# Minibinder design against a putative pre-16S rRNA nuclease

The target is a bacterial putative pre-16S rRNA nuclease.

Target sequence: MRILGLDIGLRRTGVAFADSTDDILFSLETIQHKSEEELIEAIQNIVAEKSIEEVVLGLPLLLSGEEGSQAKIVVNIQEKLKNEGISCSVLDERYTTPKAGDMDKDAASACEILALWLQRK

Starting binder sequence: SNFAHIQLYMPAASGDPQAMAEYLARGVRLMRELEDDPEVQAQLDRILERVIAALREAEATGDPEEQERIYERVLNESLAALNRLREEVRRREQ

The predicted pose of the binder on its target:
């Protein structure tokens, strides 16, 4: 099963990829975007190119558990991707801990989101 | 080729060199499967070949200290080779 993990930011989205049969994660090129439409198009291209079966979005809830403005943006993107026929889940980010290494912060965050999601399934 | 922007996610605190070397082999194989550029494919094949050879060498020894040394060597060498390949591809794309 090929899975994409995303850490959506305002102008940059970290991207991680996994094939769950191999238990392997790696980062892909960070998406640079000026609009939600650019982001959705970039995601669709990756999904088609790499035959992605599931997209996992980090959900940046407030510590209270409520949806702040960033979490609402993520939920809106999730809905649009689903409307395009892309299977799409969210992962609560409140307790994620990015791992150190040579990896870029956006990439590391996306990998941690995807790693945690895979552990819970 | 997107290889310049691909990086294998390595757990920062693994204490098991054998598990890390086996993870590396699976990771390089997957990156090779996803790569379209024949020159990058060939370099990934050479890296994978060295990792597989080291895994076989380690299995052939009965000495745990020698096994650990072999795994640590291949990890260091292969991660460095992947980094050099990434930098080379990045330069070609500029």
């Amino acid at each position: 099963m090929r899975i994409l993990g995303l850490d959506i930011g305002l102008r940059r989205t970290g991207v991680a990829f996994a094939d769950s049969t191999d238990d392997i994660l790696f980062s892909l090129e960070t998406i640079q975007h000026k609009s939600e439409e650019e982001l959705i198009e970039a995601i669709q291209n990756i999904v088609a190119e790499k035959s992605i079966e599931e997209v996992v979005l980090g959900l940046p809830l407030l510590l209270s558990g409520e949806e702040g403005s960033q979490a609402k943006i993520v939920v809106n993107i999730q809905e649009k991707l689903k409307n395009e026929g892309i299977s799409c889940s969210v992962l609560d980010e409140r307790y994620t801990t990015p791992k150190a290494g040579d990896m870029d912060k956006d990439a590391a965050s996306a990998c941690e989101i995807l790693a945690l999601w895979l552990q819970r399934k | 080729s997107n290889f310049a922007h691909i990086q294998l996610y390595m757990p920062a605190a693994s204490g098991d060199p054998q598990a890390m070397a086996e993870y590396l082999a699976r990771g390089v194989r997957l990156m090779r499967e996803l790569e379209d550029d024949p020159e990058v494919q060939a370099q990934l094949d050479r890296i994978l070949e060295r990792v597989i050879a080291a895994l076989r060498e380690a299995e052939a020894t009965g000495d745990p200290e020698e096994q650990e040394r072999i795994y640590e060597r291949v990890l260091n060498e292969s991660l460095a080779a992947l980094n050099r390949l990434r930098e080379e591809v990045r330069r070609r794309e500029q």

All structures and substitution effects here come from computational prediction, not measurement.

## The N-terminal loop and helix 1

The first candidate makes the binder substitutions Leu8Arg, Arg26Ala and Leu30Ala. In the starting design, loop residue Leu8 rests on target Phe26. On helix 1, Arg26 touches target Ile24 and hydrogen-bonds to the target's Asp22 backbone, while Leu30 covers target Ile24 and Phe26. Of the two designs, the better predicted binder is by far the starting one, which remains the working design. The candidate cannot be placed reliably, possibly because it strips nonpolar cover from target Ile24 and Phe26.

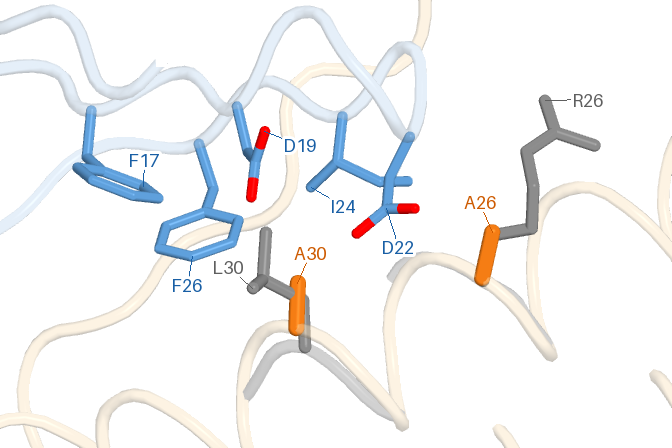
Leu30Ala and Arg26Ala (old side chains gray, new orange) beside target Asp22, Ile24 and Phe26 (blue). Only one of the repeated predictions is pictured each time, with dashes for its possible hydrogen bonds; only those that persist from model to model count as bonds in the text.

Next come Tyr9Arg, Gln18Arg and Leu44Phe. Only Tyr9 has steady contacts: it pairs backbones with target Leu25, touches target Met103 and Cys111, and hydrogen-bonds to target Glu112. The resulting binder is predicted to be about as tight as the working design, which is retained. Arg9 keeps the backbone pairing and lies along target Leu25, Phe26, Ser27 and Cys111, which may make up for the missing ring.

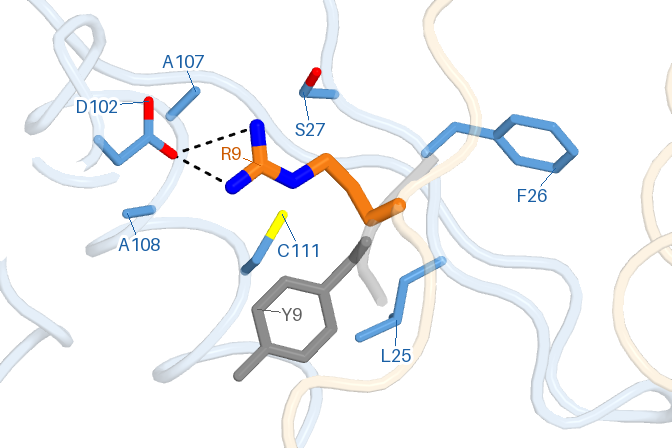
Tyr9Arg with target Leu25, Phe26, Ser27 and Cys111.

Gln7Val is paired with Tyr23Glu. Gln7 pairs backbones with target Ser27 and touches target Met103; Tyr23 leans on target Ile24 and hydrogen-bonds to the target's Leu25 backbone. Predicted affinity falls sharply, and no dependable binding mode emerges. Glutamate may be unwelcome near the target's acidic Asp22 and Asp23, though the valine could also contribute.

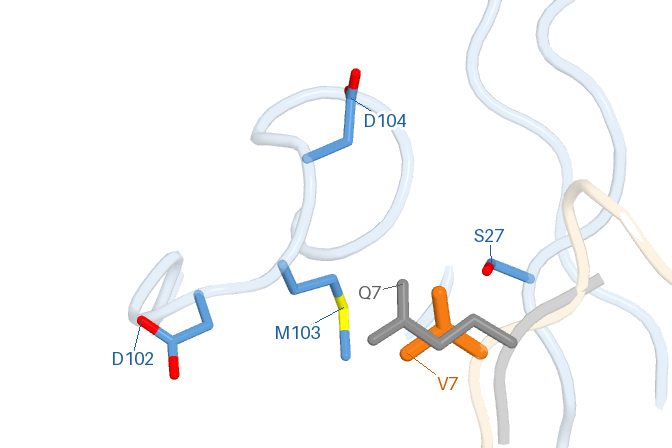
Gln7Val with target Ser27 and Met103.

Tyr23Phe, Arg26Tyr, Leu30Ile and Leu34Tyr resurface helix 1, where the first three positions meet target Ile24 and Leu34 meets target Phe17. Against the working design, the computed outcome is a large loss. The binder's placement is uncertain, so contacts cannot explain the result, although Phe23 necessarily lacks tyrosine's hydrogen-bonding hydroxyl.

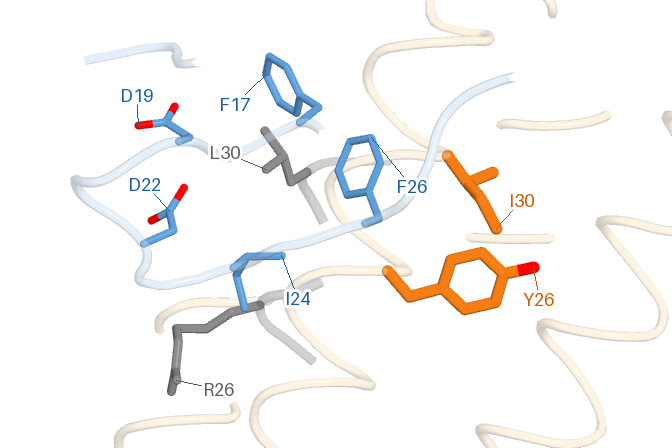
Leu30Ile and Arg26Tyr, laid onto the earlier design's pose, near target Asp22, Ile24 and Phe26.

Tyr23His and Leu34Val shorten the side chains that reach the target's Leu25 backbone and Phe17, respectively. The pair is expected to weaken the complex. His23 still touches target Ile24 but loses the backbone hydrogen bond, and Val34 meets target Phe17 and Phe26. Histidine's shorter reach may account for part of the cost.

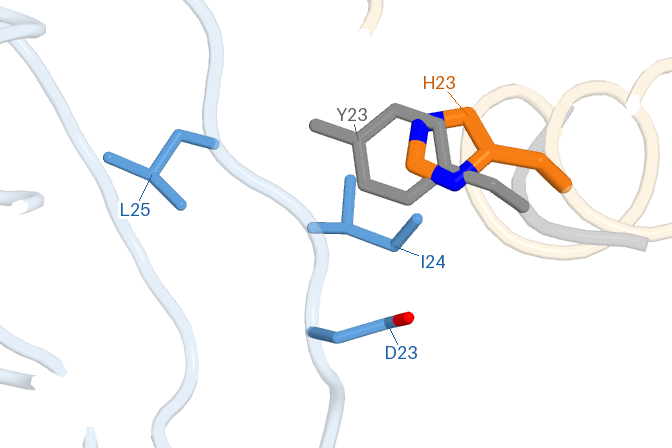
Tyr23His with target Asp23, Ile24 and Leu25.

## Around target Phe26 and the acidic loop

Ile6Phe, Tyr23Gln, Leu30Lys and Leu34Phe come together. Ile6 sits on target Phe26 and Leu28, Tyr23 bonds to the target's Leu25 backbone, Leu30 covers target Ile24 and Phe26, and Leu34 touches target Phe17. Between this candidate and the working design, the better predicted binder is the candidate, and all four substitutions are carried forward.

Lys30 forms salt bridges with target Asp19 and Asp22 while still touching target Phe26. Phe6 additionally reaches target Phe17 and Lys50, Phe34 meets target Phe17 and Phe26, and Gln23 only grazes the target. Lysine plausibly suits this border between nonpolar and acidic surface, offering a hydrocarbon stem to one and a charged tip to the other, but its effect is not isolated.

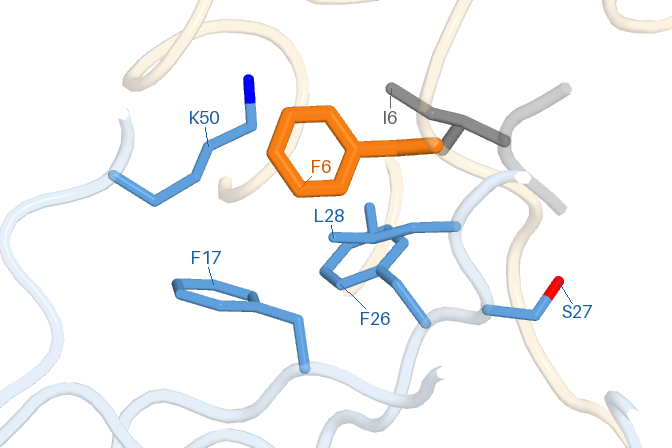
Ile6Phe with target Phe17, Phe26, Leu28 and Lys50.

Gln23Tyr and Glu68Asp alter a residue that skims target Asp23 and Ile24 and a helix 3 residue with no steady contact. The result is modelled as a tighter binder and becomes the working design. Tyr23 again rests on target Ile24 and hydrogen-bonds to the target's Leu25 backbone. Since Asp68 stays off the interface, tyrosine is the likelier cause.

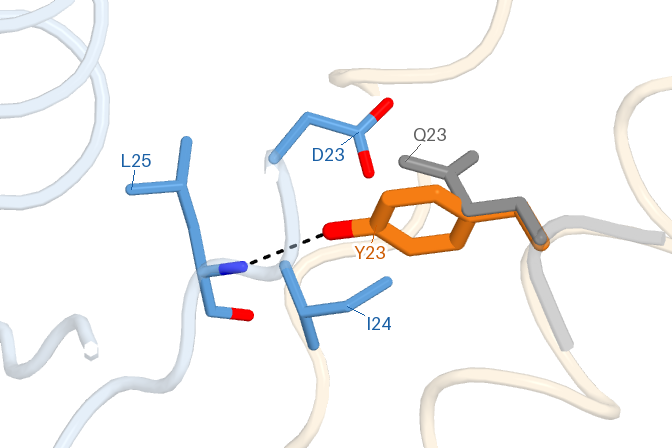
Gln23Tyr with target Asp23, Ile24 and Leu25.

Tyr9Pro accompanies Phe34Val. Tyr9 now contacts target Leu25, Met103, Ala108, Cys111 and Glu112, and Phe34 lies against target Phe17. Computed affinity drops steeply, leaving no trustworthy arrangement of the complex. Proline has no amide hydrogen to donate, so it probably disrupts backbone pairing with target Leu25 as well as removing the aromatic ring.

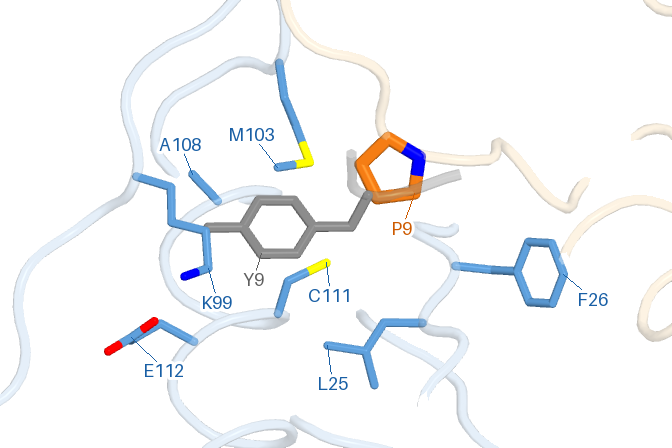
Tyr9Pro with target Leu25, Met103, Ala108, Cys111 and Glu112.

Phe6Trp, Leu8Ile, Lys30His and Met31Tyr all replace residues that touch target Phe26. The predicted outcome is a heavy loss. Trp6 retains only target Phe26, Ile8 makes glancing contact, and Tyr31 meets target Phe26 and Leu28. His30 fits against the acidic loop and hydrogen-bonds to target Asp22, but the salt bridges disappear. Both the lost charge and crowding by larger rings may matter.

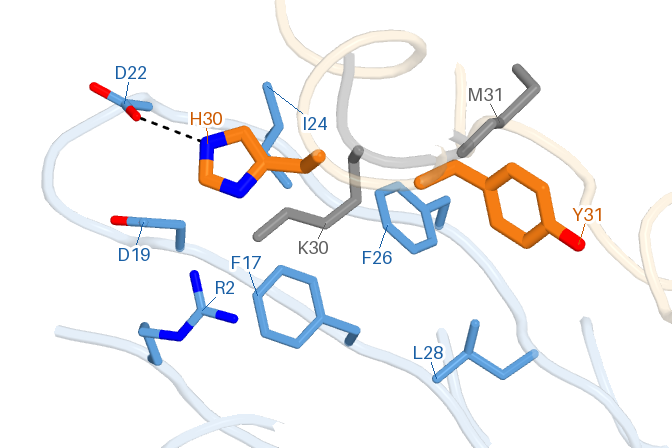
Lys30His and Met31Tyr, with the old binder laid onto the new pose, near target Asp19, Asp22, Phe26 and Leu28.

Asn2Leu and Lys30Leu replace a residue that brushes target Lys50 and the lysine bridging target Asp19 and Asp22. They are expected to weaken the complex greatly. Leu2 settles against target Lys50, and Leu30 against target Asp22, Ile24 and Phe26. Leucine cannot pair with the aspartates, which suggests that nonpolar contact alone is a poor exchange for charge at position 30.

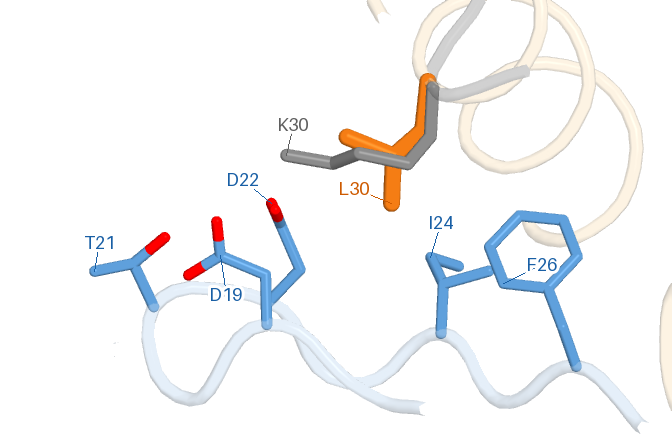
Lys30Leu with target Asp19, Asp22, Ile24 and Phe26.

The next candidate carries Phe6Ile, Ser14Gly and Phe34Leu. Phe6 touches target Phe17, Phe26, Leu28 and Lys50, Phe34 shares target Phe17, and Ser14 has no steady partner. Of the two designs, the predictions favor the candidate, which becomes the working design. Ile6 keeps target Phe26 and Leu28, Leu34 only skims the surface, and Gly14 stays clear. Tyr23 gains a hydrogen bond to the target's Asp23 backbone. Smaller side chains may let helix 1 settle better, or glycine may relax the preceding loop.

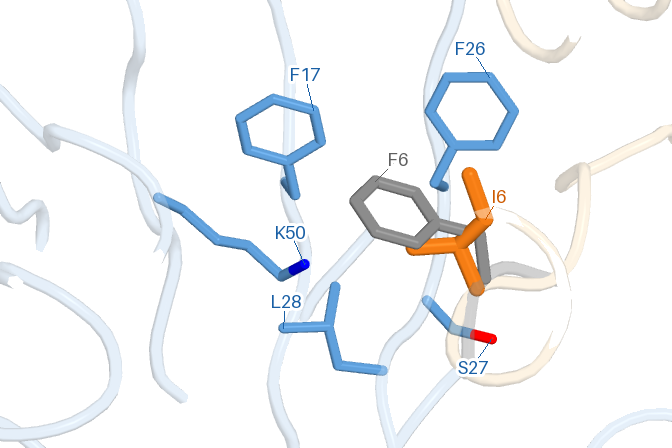
Phe6Ile with target Phe17, Phe26, Leu28 and Lys50.

## Along target Asp23 to Glu29

Tyr9Arg is now combined with Met31Ile. Tyr9 spans target Leu25, Met103 and the helix bearing target Glu112, while Met31 touches target Phe26. This binder is predicted to be much looser than the working design. Arg9 keeps the backbone pairing and forms a salt bridge with target Asp104, and Ile31 still meets target Phe26, but Tyr23 loses target Asp23. Arginine was tolerated earlier, so the branched isoleucine or the changed background may be responsible.

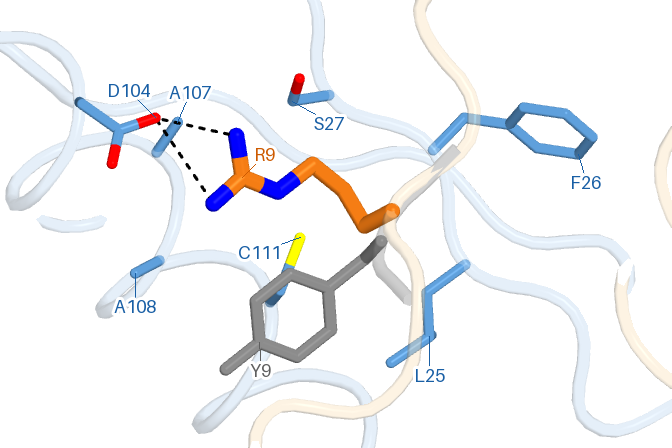
Tyr9Arg with target Leu25, Asp104 and Cys111.

Ala12Val comes with Arg26Leu. Ala12 grazes target Leu25; Arg26 touches target Ile24 and now forms a salt bridge with target Asp23. Predicted affinity falls. Val12 has no steady contact, Leu26 keeps only target Ile24, and Tyr23 also lets go of target Asp23. Leaving that aspartate without a positive partner is a likely cost.

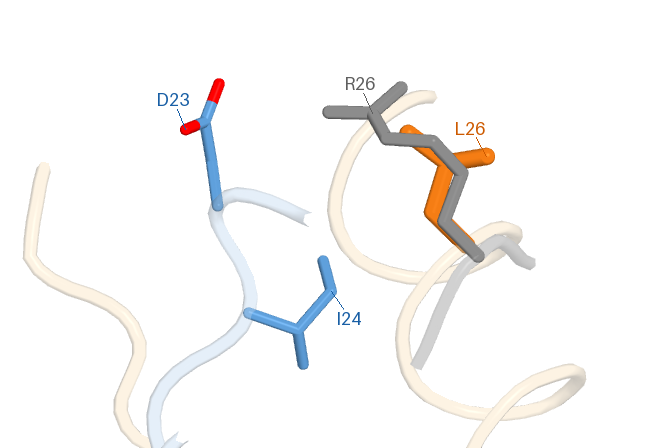
Arg26Leu with target Asp23 and Ile24.

Leu8Val, Arg26His and Gly27Ser change the leucine on target Phe26, the arginine paired with target Asp23, and a glycine just within reach of target Ile24 and Phe26. The modelled outcome is a large loss. Val8 keeps target Phe26, His26 bonds to the target's Asp22 backbone, and Ser27 touches target Ile24. However, the salt bridges to target Asp23 and Asp19 vanish, perhaps because histidine is mostly neutral and serine nudges the helix.

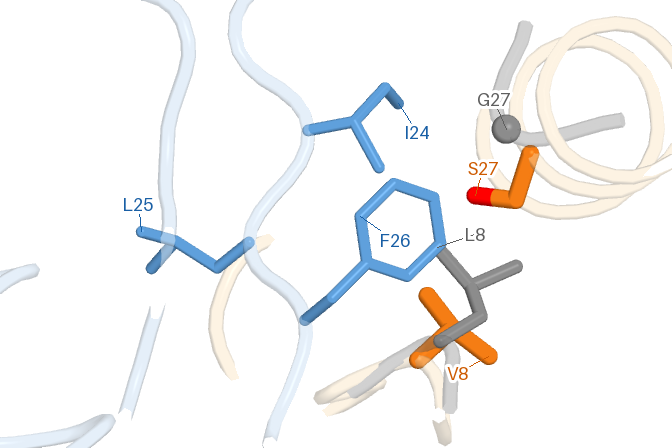
Leu8Val and Gly27Ser with target Ile24, Leu25 and Phe26.

Leu8Val, Ala12Leu, Arg26Met and Lys30Arg alter loop residues beside target Phe26 and Leu25, along with the basic residues facing the target's aspartates. The set is expected to weaken the complex severely. Arg30 preserves its position's salt bridges and hydrogen-bonds to target Thr21, while Val8, Leu12 and Met26 touch target Phe26, Leu25 and Ile24, respectively. The lost charge at 26 and the shorter side chain at 8 are plausible causes.

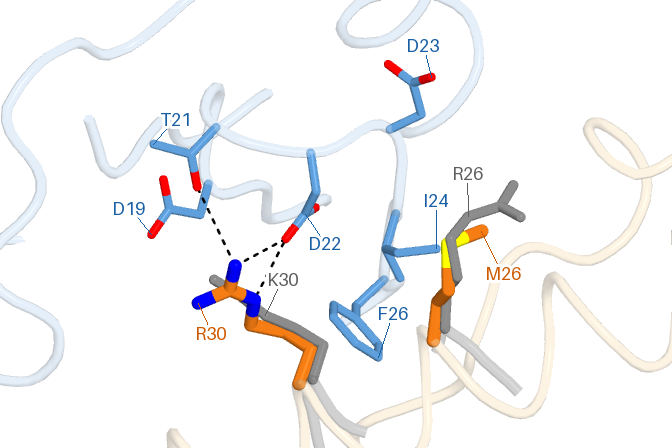
Lys30Arg and Arg26Met with target Asp19, Thr21, Asp22 and Asp23.

Leu8Ile, Tyr23Phe, Gly27Tyr and Lys30Arg replace residues surrounding target Ile24 and Phe26, including the tyrosine bonded to the target backbone. Of the two designs, the working design is by far the better predicted binder. The candidate finds no convincing position on the target. A ring in place of Gly27 may hold the helix away, and Phe23 again lacks the hydroxyl.

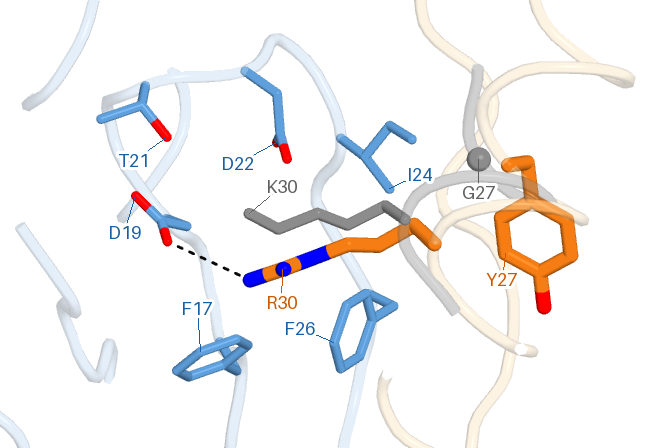
Lys30Arg and Gly27Tyr with target Asp19, Asp22, Ile24 and Phe26.

Ile6Phe, Gly27Ala and Arg90Tyr follow. Ile6 touches target Phe26 and Leu28, Gly27 skims target Ile24 and Phe26, and Arg90 on helix 3 forms a salt bridge with target Glu29. The resulting binder is computed to be looser. Phe6 regains target Phe17 and Lys50 and Ala27 meets target Ile24, but Tyr90 hardly reaches target Glu29. The added packing may not repay the lost salt bridge.

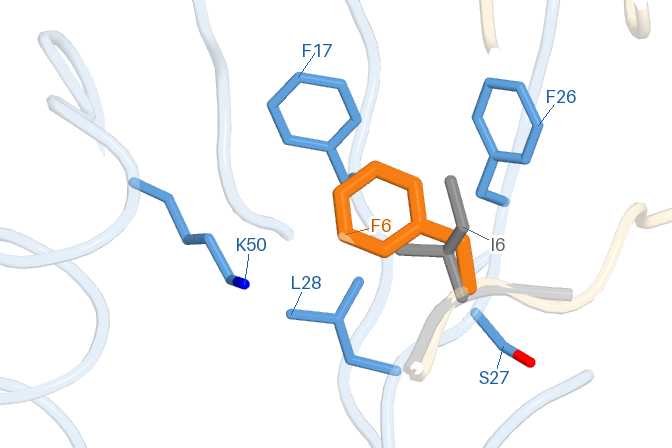
Ile6Phe with target Phe17, Phe26, Leu28 and Lys50.

Ile6Met changes the residue on target Phe26 and Leu28, while Asp16Asn and Leu48His affect positions without steady contacts. Predicted affinity stays about level, and the working design is kept. Met6 touches the same residues, suggesting that another aliphatic side chain can serve. Elsewhere, His5 gains a hydrogen bond to target Glu29 and Tyr23 loses its bond to target Asp23.

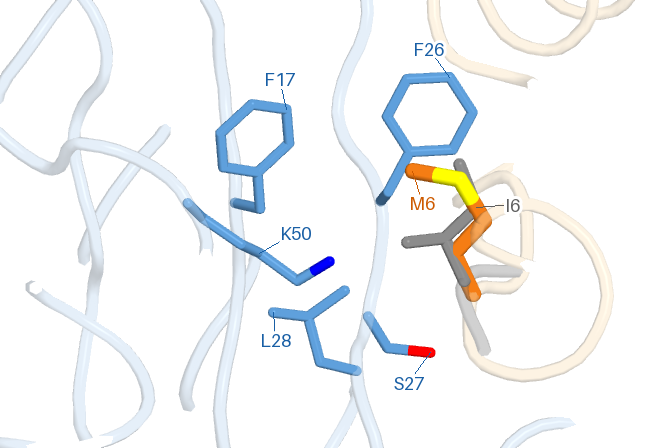
Ile6Met with target Phe26 and Leu28.

Ala12Phe, Tyr23Val and Arg90Tyr replace the alanine near target Leu25, the tyrosine bonded to target Asp23 and Leu25, and the arginine paired with target Glu29. The predicted outcome is a large loss. Phe12 reaches target Ala115 and Gln119, but Val23 only brushes target Ile24, Arg26 slips off that residue, and Tyr90 has no steady partner. The lost polar contacts probably outweigh the new packing.

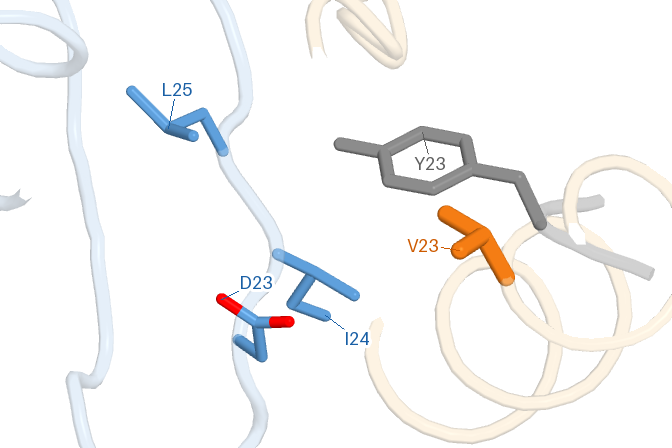
Tyr23Val with target Asp23, Ile24 and Leu25.

## The whole interface

The best design is the working design formed by Phe6Ile, Ser14Gly and Phe34Leu, and it is predicted to bind far better than the start. Positions 6, 23 and 34 have reverted, leaving only Ser14Gly, Leu30Lys and Glu68Asp. Of these, Lys30 alone steadily contacts the target.

Final binder sequence: SNFAHIQLYMPAAGGDPQAMAEYLARGVRKMRELEDDPEVQAQLDRILERVIAALREAEATGDPEEQDRIYERVLNESLAALNRLREEVRRREQ

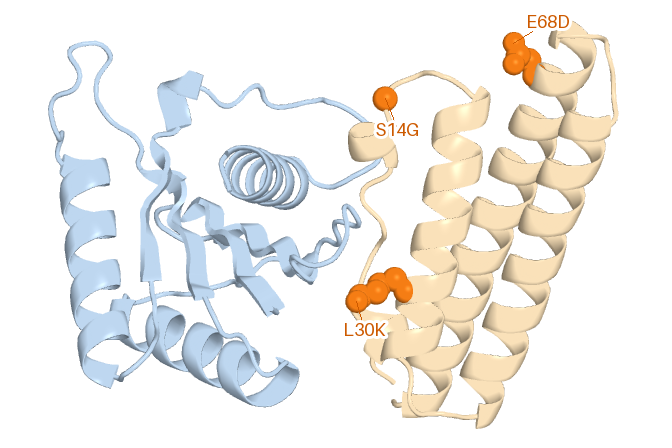
The final complex, with the target pale blue, the binder pale orange and side chains that differ from the start as orange spheres.

The predictions favor a binder loop whose positions 7 and 9 pair backbones with target Ser27 and Leu25, with Tyr9 also reaching target Met103 and Glu112. Around target Phe26, they favor medium-sized nonpolar side chains: isoleucine or methionine at 6, leucine at 8 and methionine at 31. Aromatic rings at 6 and 34 appear unnecessary, even where they touch more of the target.

On helix 1, the preferred pattern is Tyr23, with its hydroxyl on the target backbone, and a compact Gly27. Positive side chains complete the interface: Arg26 for target Asp23, Lys30 for target Asp19 and Asp22, and Arg90 on helix 3 for target Glu29.

Because substitutions come in groups, these individual preferences are inferences. Taken together, the predictions argue against proline at 9, β-branched residues at 8, bulk at 27, giving up the tyrosine at 23, and removing the positive charge at 26, 30 or 90.